Scientist: The target is a DUF2935 domain-containing protein from Bacillales.

Target sequence: MHRDETSLHPDTGVTSVMFVERSLNEIRFWSRIMKEHSFFLRLGFRCEDTQLIEEANQFYRLFEQIAHSYTNETDPEQIKRFNAEVQQAATNIWGFKRKILGLILTCKLPG

Starting minibinder: QEYRRTRLELRAGERSRTAVVELSEEELALYRRHGHSVGNVGNVLLDGARPDEIEQLKANLRREGLSDEQVEAIFRIARAFRRQFR

This is the structural model for those sequences.
């Protein structure tokens, strides 16, 4: 069993190959979803909400790049870094969504 | 009352998506007047808002003059949009 392909991953009890494949599937799935959420967020912004629009655009481009940047990676240590990056980006957009919800509920945005 | 398959272009700057939604003429007119509200309701639904947050959102819409029926229509349209962002 090779450490870099078939060895068990200490955190999950799966082989390194399985860890890489599962991680890449998760990264692609969530990045696509968060990209679409970034697009959808803009549908509620008026043209004068320029800073919110810019933030949503930045998230859209970030998740679009993440979805394309890791397709062929096989190195588990690089995958760990990519997982951490996606987790941080997801945390950041979640915070943005909560800010938007607060603006909606206090009538600073439509709805 | 009569629902038609309606093609809506959802625009965000240079990007767009198409959604097909079954709408009455009244619901289409409602969407044209309140498109940002439909978008924001969709975002709240995607975020998994708590029941109290959803009730506040409905209260805000009623404060803008929408009937209970119109509020429910906005939620129906927003859910249809959500189903198409997969």
């Amino acid at each position: 069993m090779h450490r870099d392909e078939t060895s068990l991953h200490p955190d999950t009890g799966v082989t390194s190959v399985m860890f890489v494949e599962r991680s890449l599937n998760e990264i692609r799935f969530w990045s696509r979803i968060m990209k679409e959420h970034s697009f959808f967020l803009r549908l509620g912004f008026r043209c004068e909400d320029t800073q919110l629009i810019e933030e949503a655009n930045q998230f859209y481009r970030l998740f679009e790049q993440i979805a394309h940047s890791y397709t062929n990676e096989t190195d588990p240590e690089q995958i760990k870094r990519f997982n951490a990056e996606v987790q941080q980006a997801a945390t950041n957009i979640w915070g943005f969504k909560r800010k938007i919800l607060g603006l909606i509920l206090t009538c600073k945005l439509p709805g | 009352q009569e629902y038609r398959r309606t093609r809506l272009e959802l625009r965000a700057g240079e990007r767009s998506r198409t959604a097909v939604v079954e709408l009455s003429e009244e619901e289409l007119a409602l969407y044209r007047r309140h498109g940002h509200s439909v978008g924001n309701v969709g975002n709240v639904l995607l975020d998994g808002a708590r029941p109290d947050e959803i009730e506040q959102l409905k209260a805000n819409l009623r404060r803008e003059g929408l009937s209970d029926e119109q509020v429910e229509a906005i939620f129906r349209i927003a859910r249809a949009f959500r189903r198409q962002f997969r």

All structures and changes in binding discussed here are predictions, not measurements.

What does H36P/N40Q do to the binder?

Colleague: His36 hydrogen-bonds to the target backbone at Leu43 and Phe45, and Asn40 at Gly44 and Pro110. The variant comes out far behind the start in the prediction. Of those four bonds, only the one to Gly44 survives. Proline cannot donate a hydrogen bond and glutamine may reach too far, so either could contribute.

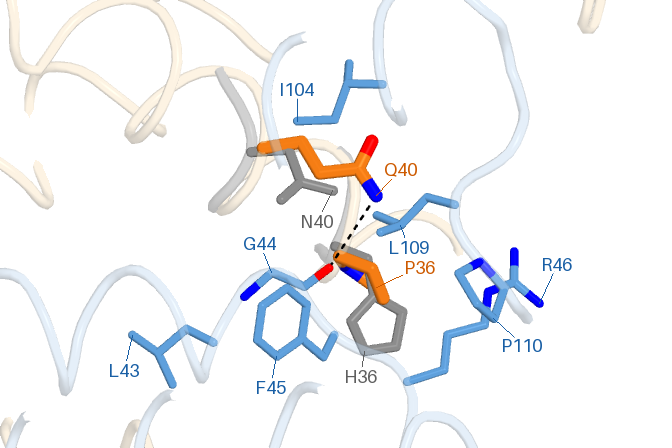
H36P/N40Q, with old side chains gray and new ones orange, beside target residues in blue, including Leu43, Gly44, Phe45 and Pro110. These views use one predicted model apiece and draw its polar contacts as dashes; the text goes by what most predictions agree on, which may be fewer bonds.

Scientist: What about V44A?

Colleague: Val44, on the binder's second helix, rests against target Leu101. The replacement is a large predicted loss, so the start remains the working design. Alanine hardly reaches Leu101, probably leaving that hydrophobic surface poorly covered in this design.

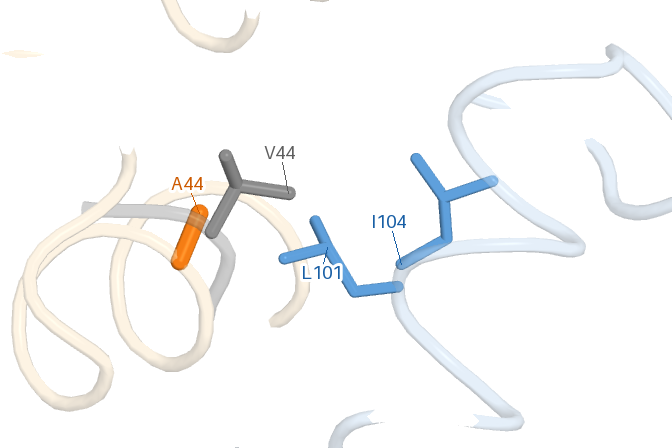
V44A beside target Leu101 and Ile104.

Scientist: How does G39P/N43T fare?

Colleague: Gly39 only grazes the target, while Asn43 hydrogen-bonds to the backbone of target Phe40 and Leu41. This variant is superior by the score and becomes the working design. Pro39 lies against target Leu43, and Thr43 against target Leu41 and Ile104. Added nonpolar contact may outweigh the lost hydrogen bonds, though neither replacement can be credited alone.

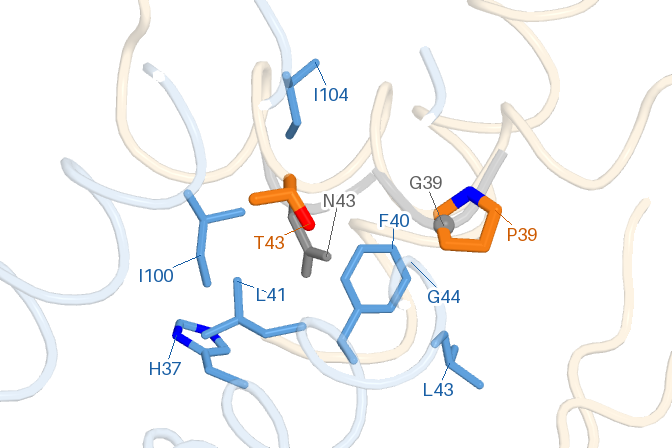
G39P/N43T among target residues including Phe40, Leu41, Leu43 and Ile104.

Scientist: And V44L/F85A on that background?

Colleague: Val44 now touches target Leu101 and Ile104, and Phe85 meets target Phe39 and Phe40. The pair underperforms in silico. Leu44 loses Ile104 and Ala85 loses Phe39, suggesting weaker hydrophobic packing at both sites.

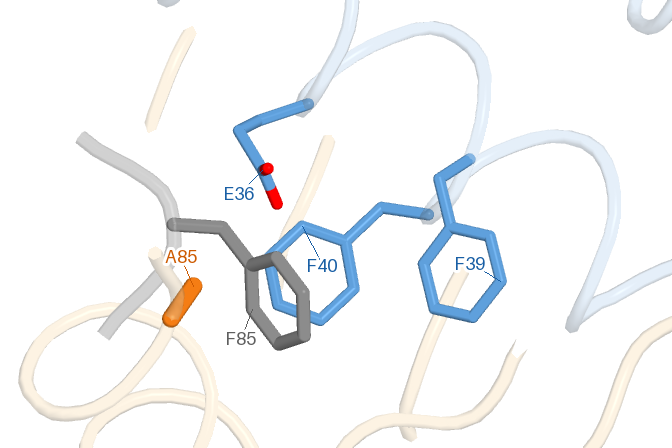
F85A near target Glu36, Phe39 and Phe40.

Scientist: What happens with R11Y/E64I?

Colleague: Arg11 just brushes target Leu43, as Glu64 does target Gly111. The variant is far inferior by the score. Tyr11 stays marginal, Ile64 has no consistent partner, and binder Leu10 loses target Phe39. These modest contact changes do not explain so large an effect.

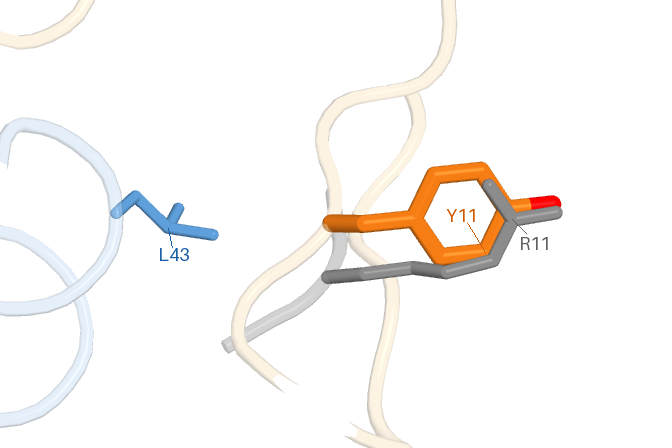
R11Y beside target Leu43.

Scientist: What of R17Y/N60Q?

Colleague: Arg17 forms a salt bridge with target Glu36, hydrogen-bonds to target Tyr60 and leans on target Phe39. Asn60 bonds to the backbone of target Leu105. The replacements are expected to hurt considerably. The binder shifts, with Tyr17 against target Phe39 and Leu43 and Gln60 retaining only target Cys107. The lost polar links may have helped set its position.

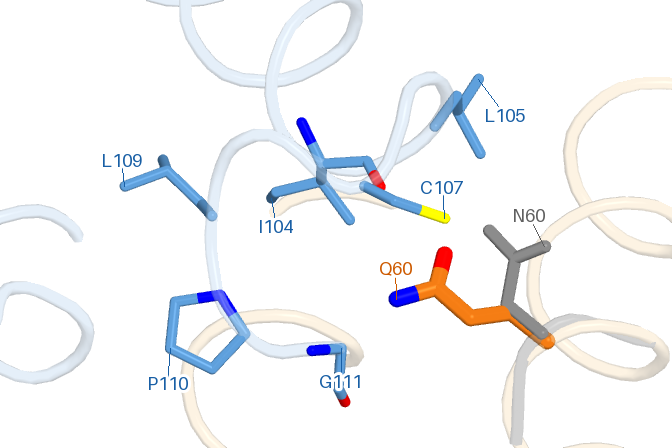
N60Q with target residues including Leu105 and Cys107.

Scientist: How about R15N/P39Q?

Colleague: Arg15 touches the target's Phe39 and Tyr60 and bonds to its Asn57, but lies near its positively charged Arg42 and Arg61. Pro39 touches target Leu43. The prediction is essentially unchanged, and the working design stays. Both new residues preserve those packing contacts. Relief from charge repulsion may offset the lost hydrogen bond.

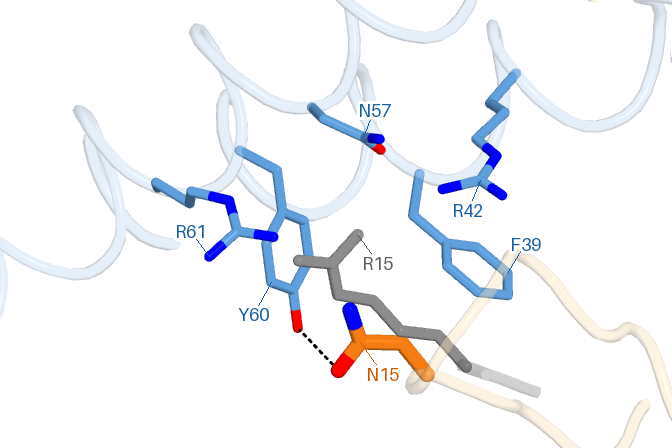
R15N among target Phe39, Arg42, Asn57, Tyr60 and Arg61.

Scientist: Where does N40R/N60L land?

Colleague: Both asparagines bond to the target backbone, Asn40 at Gly44 and Pro110, and Asn60 at Leu105. The variant comes out behind in the prediction. Arg40 keeps its bonds and adds one to target Leu109, while Leu60 touches Leu105 without bonding. Losing that bond or accommodating arginine may cost more than the new bond returns.

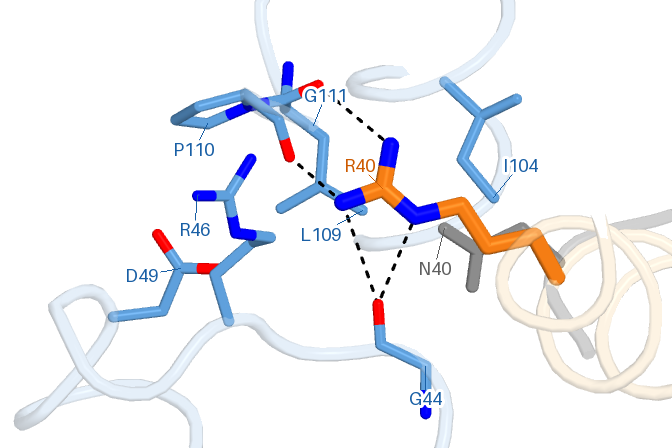
N40R with target residues including Gly44, Ile104, Leu109 and Pro110.

Scientist: And P39N by itself?

Colleague: Pro39 sits against target Leu43. The variant is about level by the score and is not kept. Asn39 holds that contact and adds a bond to the Leu43 backbone, so proline's ring seems dispensable here.

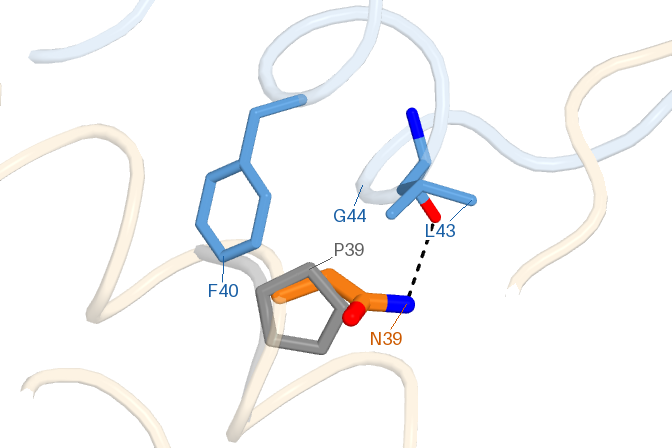
P39N near target Phe40, Leu43 and Gly44.

Scientist: What does R17Y/V44W do?

Colleague: Arg17 links to target Glu36, Phe39 and Tyr60, and Val44 to target Leu101 and Ile104. The predicted loss is large. The binder changes position, leaving Tyr17 scarcely in contact and Trp44 against target His37, Phe40 and Lys97. Tryptophan may not fit valine's space, but the earlier variant containing R17Y also moved, so the cause is ambiguous.

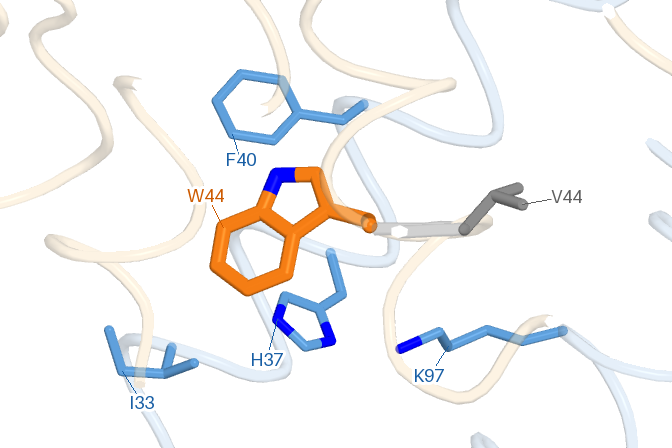
V44W, with the old binder laid onto the new pose, near target Ile33, His37, Phe40 and Lys97.

Scientist: What about D47S?

Colleague: In the working design, Asp47 makes a salt bridge with target Lys97. Serine comes out ahead in the prediction and is carried forward. It bonds to the Lys97 backbone and touches target Leu101, while the backbones of binder Ser47 and Gly48 bond to target Arg98. The smaller side chain probably lets the end of this helix settle closer.

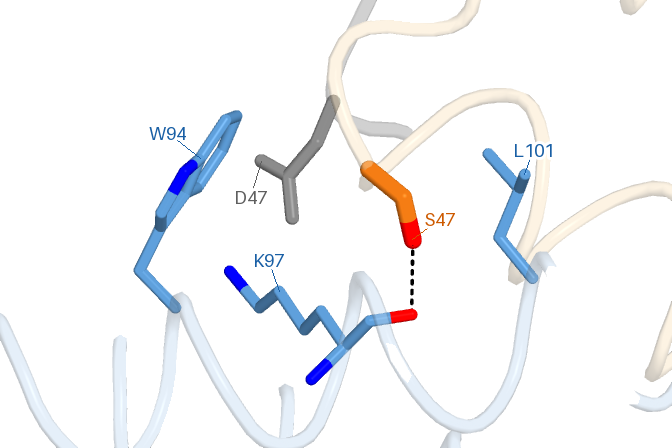
D47S beside target Trp94, Lys97 and Leu101.

Scientist: How does V44W fare alone?

Colleague: Val44 still contacts target Leu101 and Ile104. This variant underperforms badly in silico. Despite its size, Trp44 only skims Leu101 and loses Ile104, which suggests the ring cannot be accommodated between helix and target.

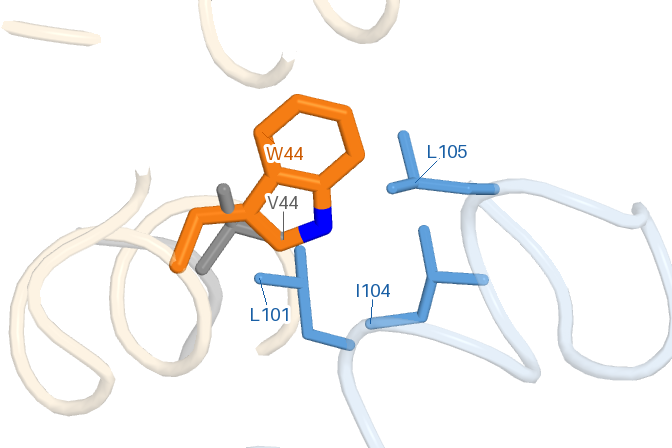
V44W near target Leu101, Ile104 and Leu105.

Scientist: And S47Y/E53F?

Colleague: Ser47 bonds to target Lys97 and Arg98. Glu53 forms a salt bridge with that arginine and touches target Leu101 and Leu105. The variant is far inferior by the score. Its placement is too uncertain for contacts to be read. Two aromatic rings might crowd this region while removing polar links, but that is conjecture.

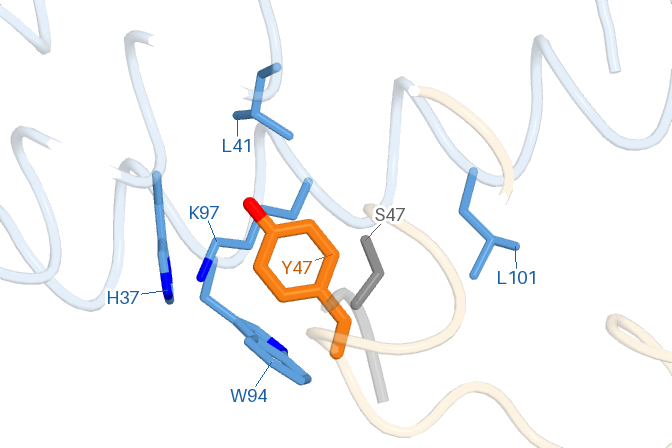
S47Y, with the variant laid onto the earlier design's pose, near target residues including Trp94, Lys97 and Leu101.

Scientist: What happens with G35R/V44A?

Colleague: Gly35, in a binder loop, has no lasting target contact, and Val44 meets target Leu101 and Ile104. The pair is a predicted gain and becomes the working design. Arg35 grazes target Leu43, Ala44 grazes Leu101, and binder Ser37 gains a bond to the backbone of target Gly111.

Scientist: How does that square with V44A earlier?

Colleague: The helix now carries Pro39, Thr43 and Ser47, which may make valine less necessary, or Arg35 may compensate by adjusting the loop. The contacts do not settle which.

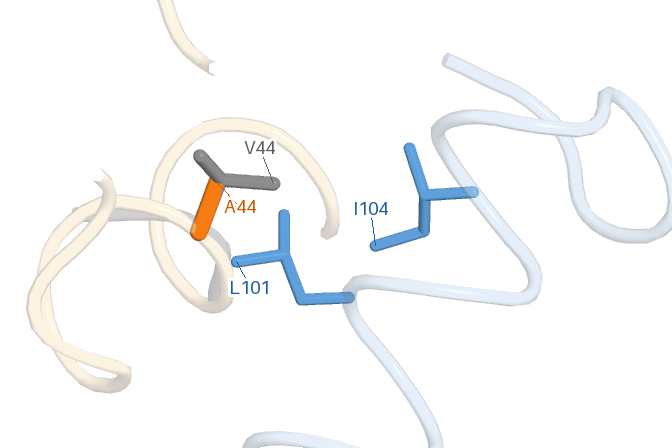
V44A with target Leu101 and Ile104.

Scientist: Where does R17I/F85Y land?

Colleague: Arg17 has its polar links to target Glu36 and Tyr60, and Phe85 lies against target Glu36, Phe39 and Phe40. The pair is expected to hurt. Ile17 makes only nonpolar contacts, with target Phe39, Phe40 and Leu43, while binder Arg15 takes over the polar links. Binder Tyr85 and Leu10 both lose Phe39, so disturbed packing around that ring may be responsible.

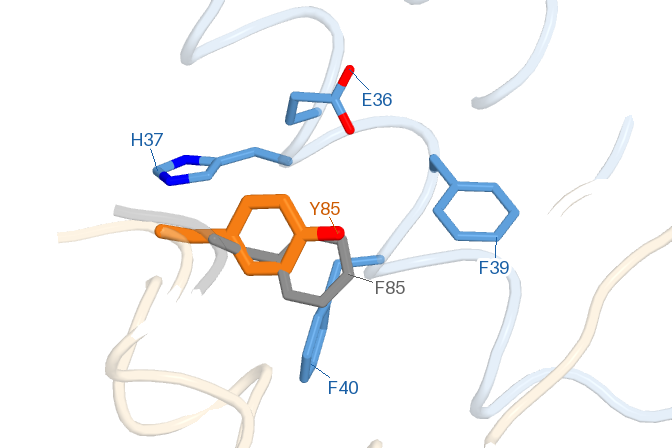
F85Y beside target Glu36, His37, Phe39 and Phe40.

Scientist: What of L10Y/E53Q?

Colleague: Leu10 covers target Phe39 and Leu43, and Glu53 pairs with target Arg98 and touches target Leu105. The result is a predicted loss. Both new residues keep the packing contacts, but the salt bridge disappears, as do hydrogen bonds from binder Ala12, Arg15 and Ser37. The missing charge is a plausible cause, though tyrosine's bulk could also matter.

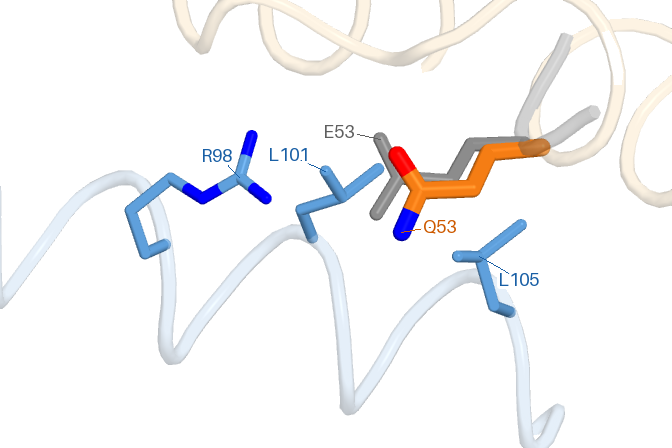
E53Q near target Arg98, Leu101 and Leu105.

Scientist: And R17H?

Colleague: Arg17 engages target Glu36, Phe39 and Tyr60, but also sits near the like charge of target Lys35. The variant roughly ties in silico and is not adopted. His17 keeps only Phe39. Arginine's polar links therefore seem dispensable, and their loss alone is unlikely to explain the tyrosine and isoleucine variants.

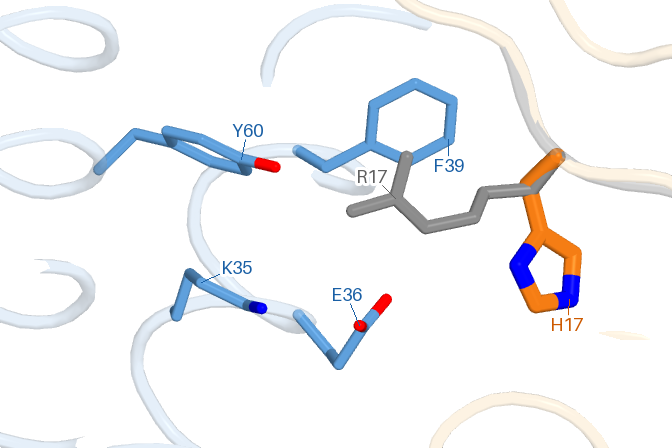
R17H among target Lys35, Glu36, Phe39 and Tyr60.

Scientist: Which design is best overall?

Colleague: The one carrying G35R/G39P/N43T/V44A/D47S, which comes out far ahead of the start in the prediction and has a confidently modelled interface.

Final sequence: QEYRRTRLELRAGERSRTAVVELSEEELALYRRHRHSVPNVGTALLSGARPDEIEQLKANLRREGLSDEQVEAIFRIARAFRRQFR

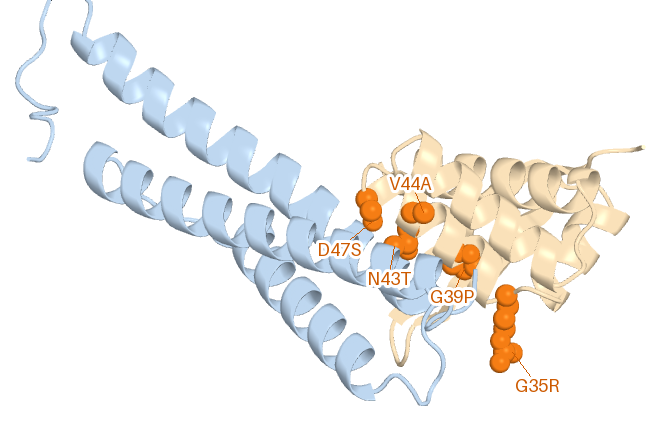
The whole final complex, with the target pale blue, the binder pale orange and side chains that differ from the start as orange spheres.

Scientist: So what does this target want from a binder?

Colleague: The predictions favor compact side chains along the binder's second helix: threonine at 43 against target Leu41 and Ile100, serine at 47 beside target Lys97, and valine or alanine at 44, depending on the surrounding sequence. Position 39 accepts proline, asparagine or glutamine, each touching target Leu43.

They also favor keeping the binder's hydrogen-bond donors His36, Asn40 and Asn60 facing the target backbone, its hydrophobic Leu10 and Phe85 around target Phe39, and its acidic Glu53 opposite target Arg98. Those preferences are less certain, because they come from paired replacements.

They disfavor tryptophan at 44 most clearly and, with the same caution about pairs, tyrosine at 17 and aromatic rings at 47 and 53. Close fit appears to matter more here than added bulk or an extra hydrogen bond.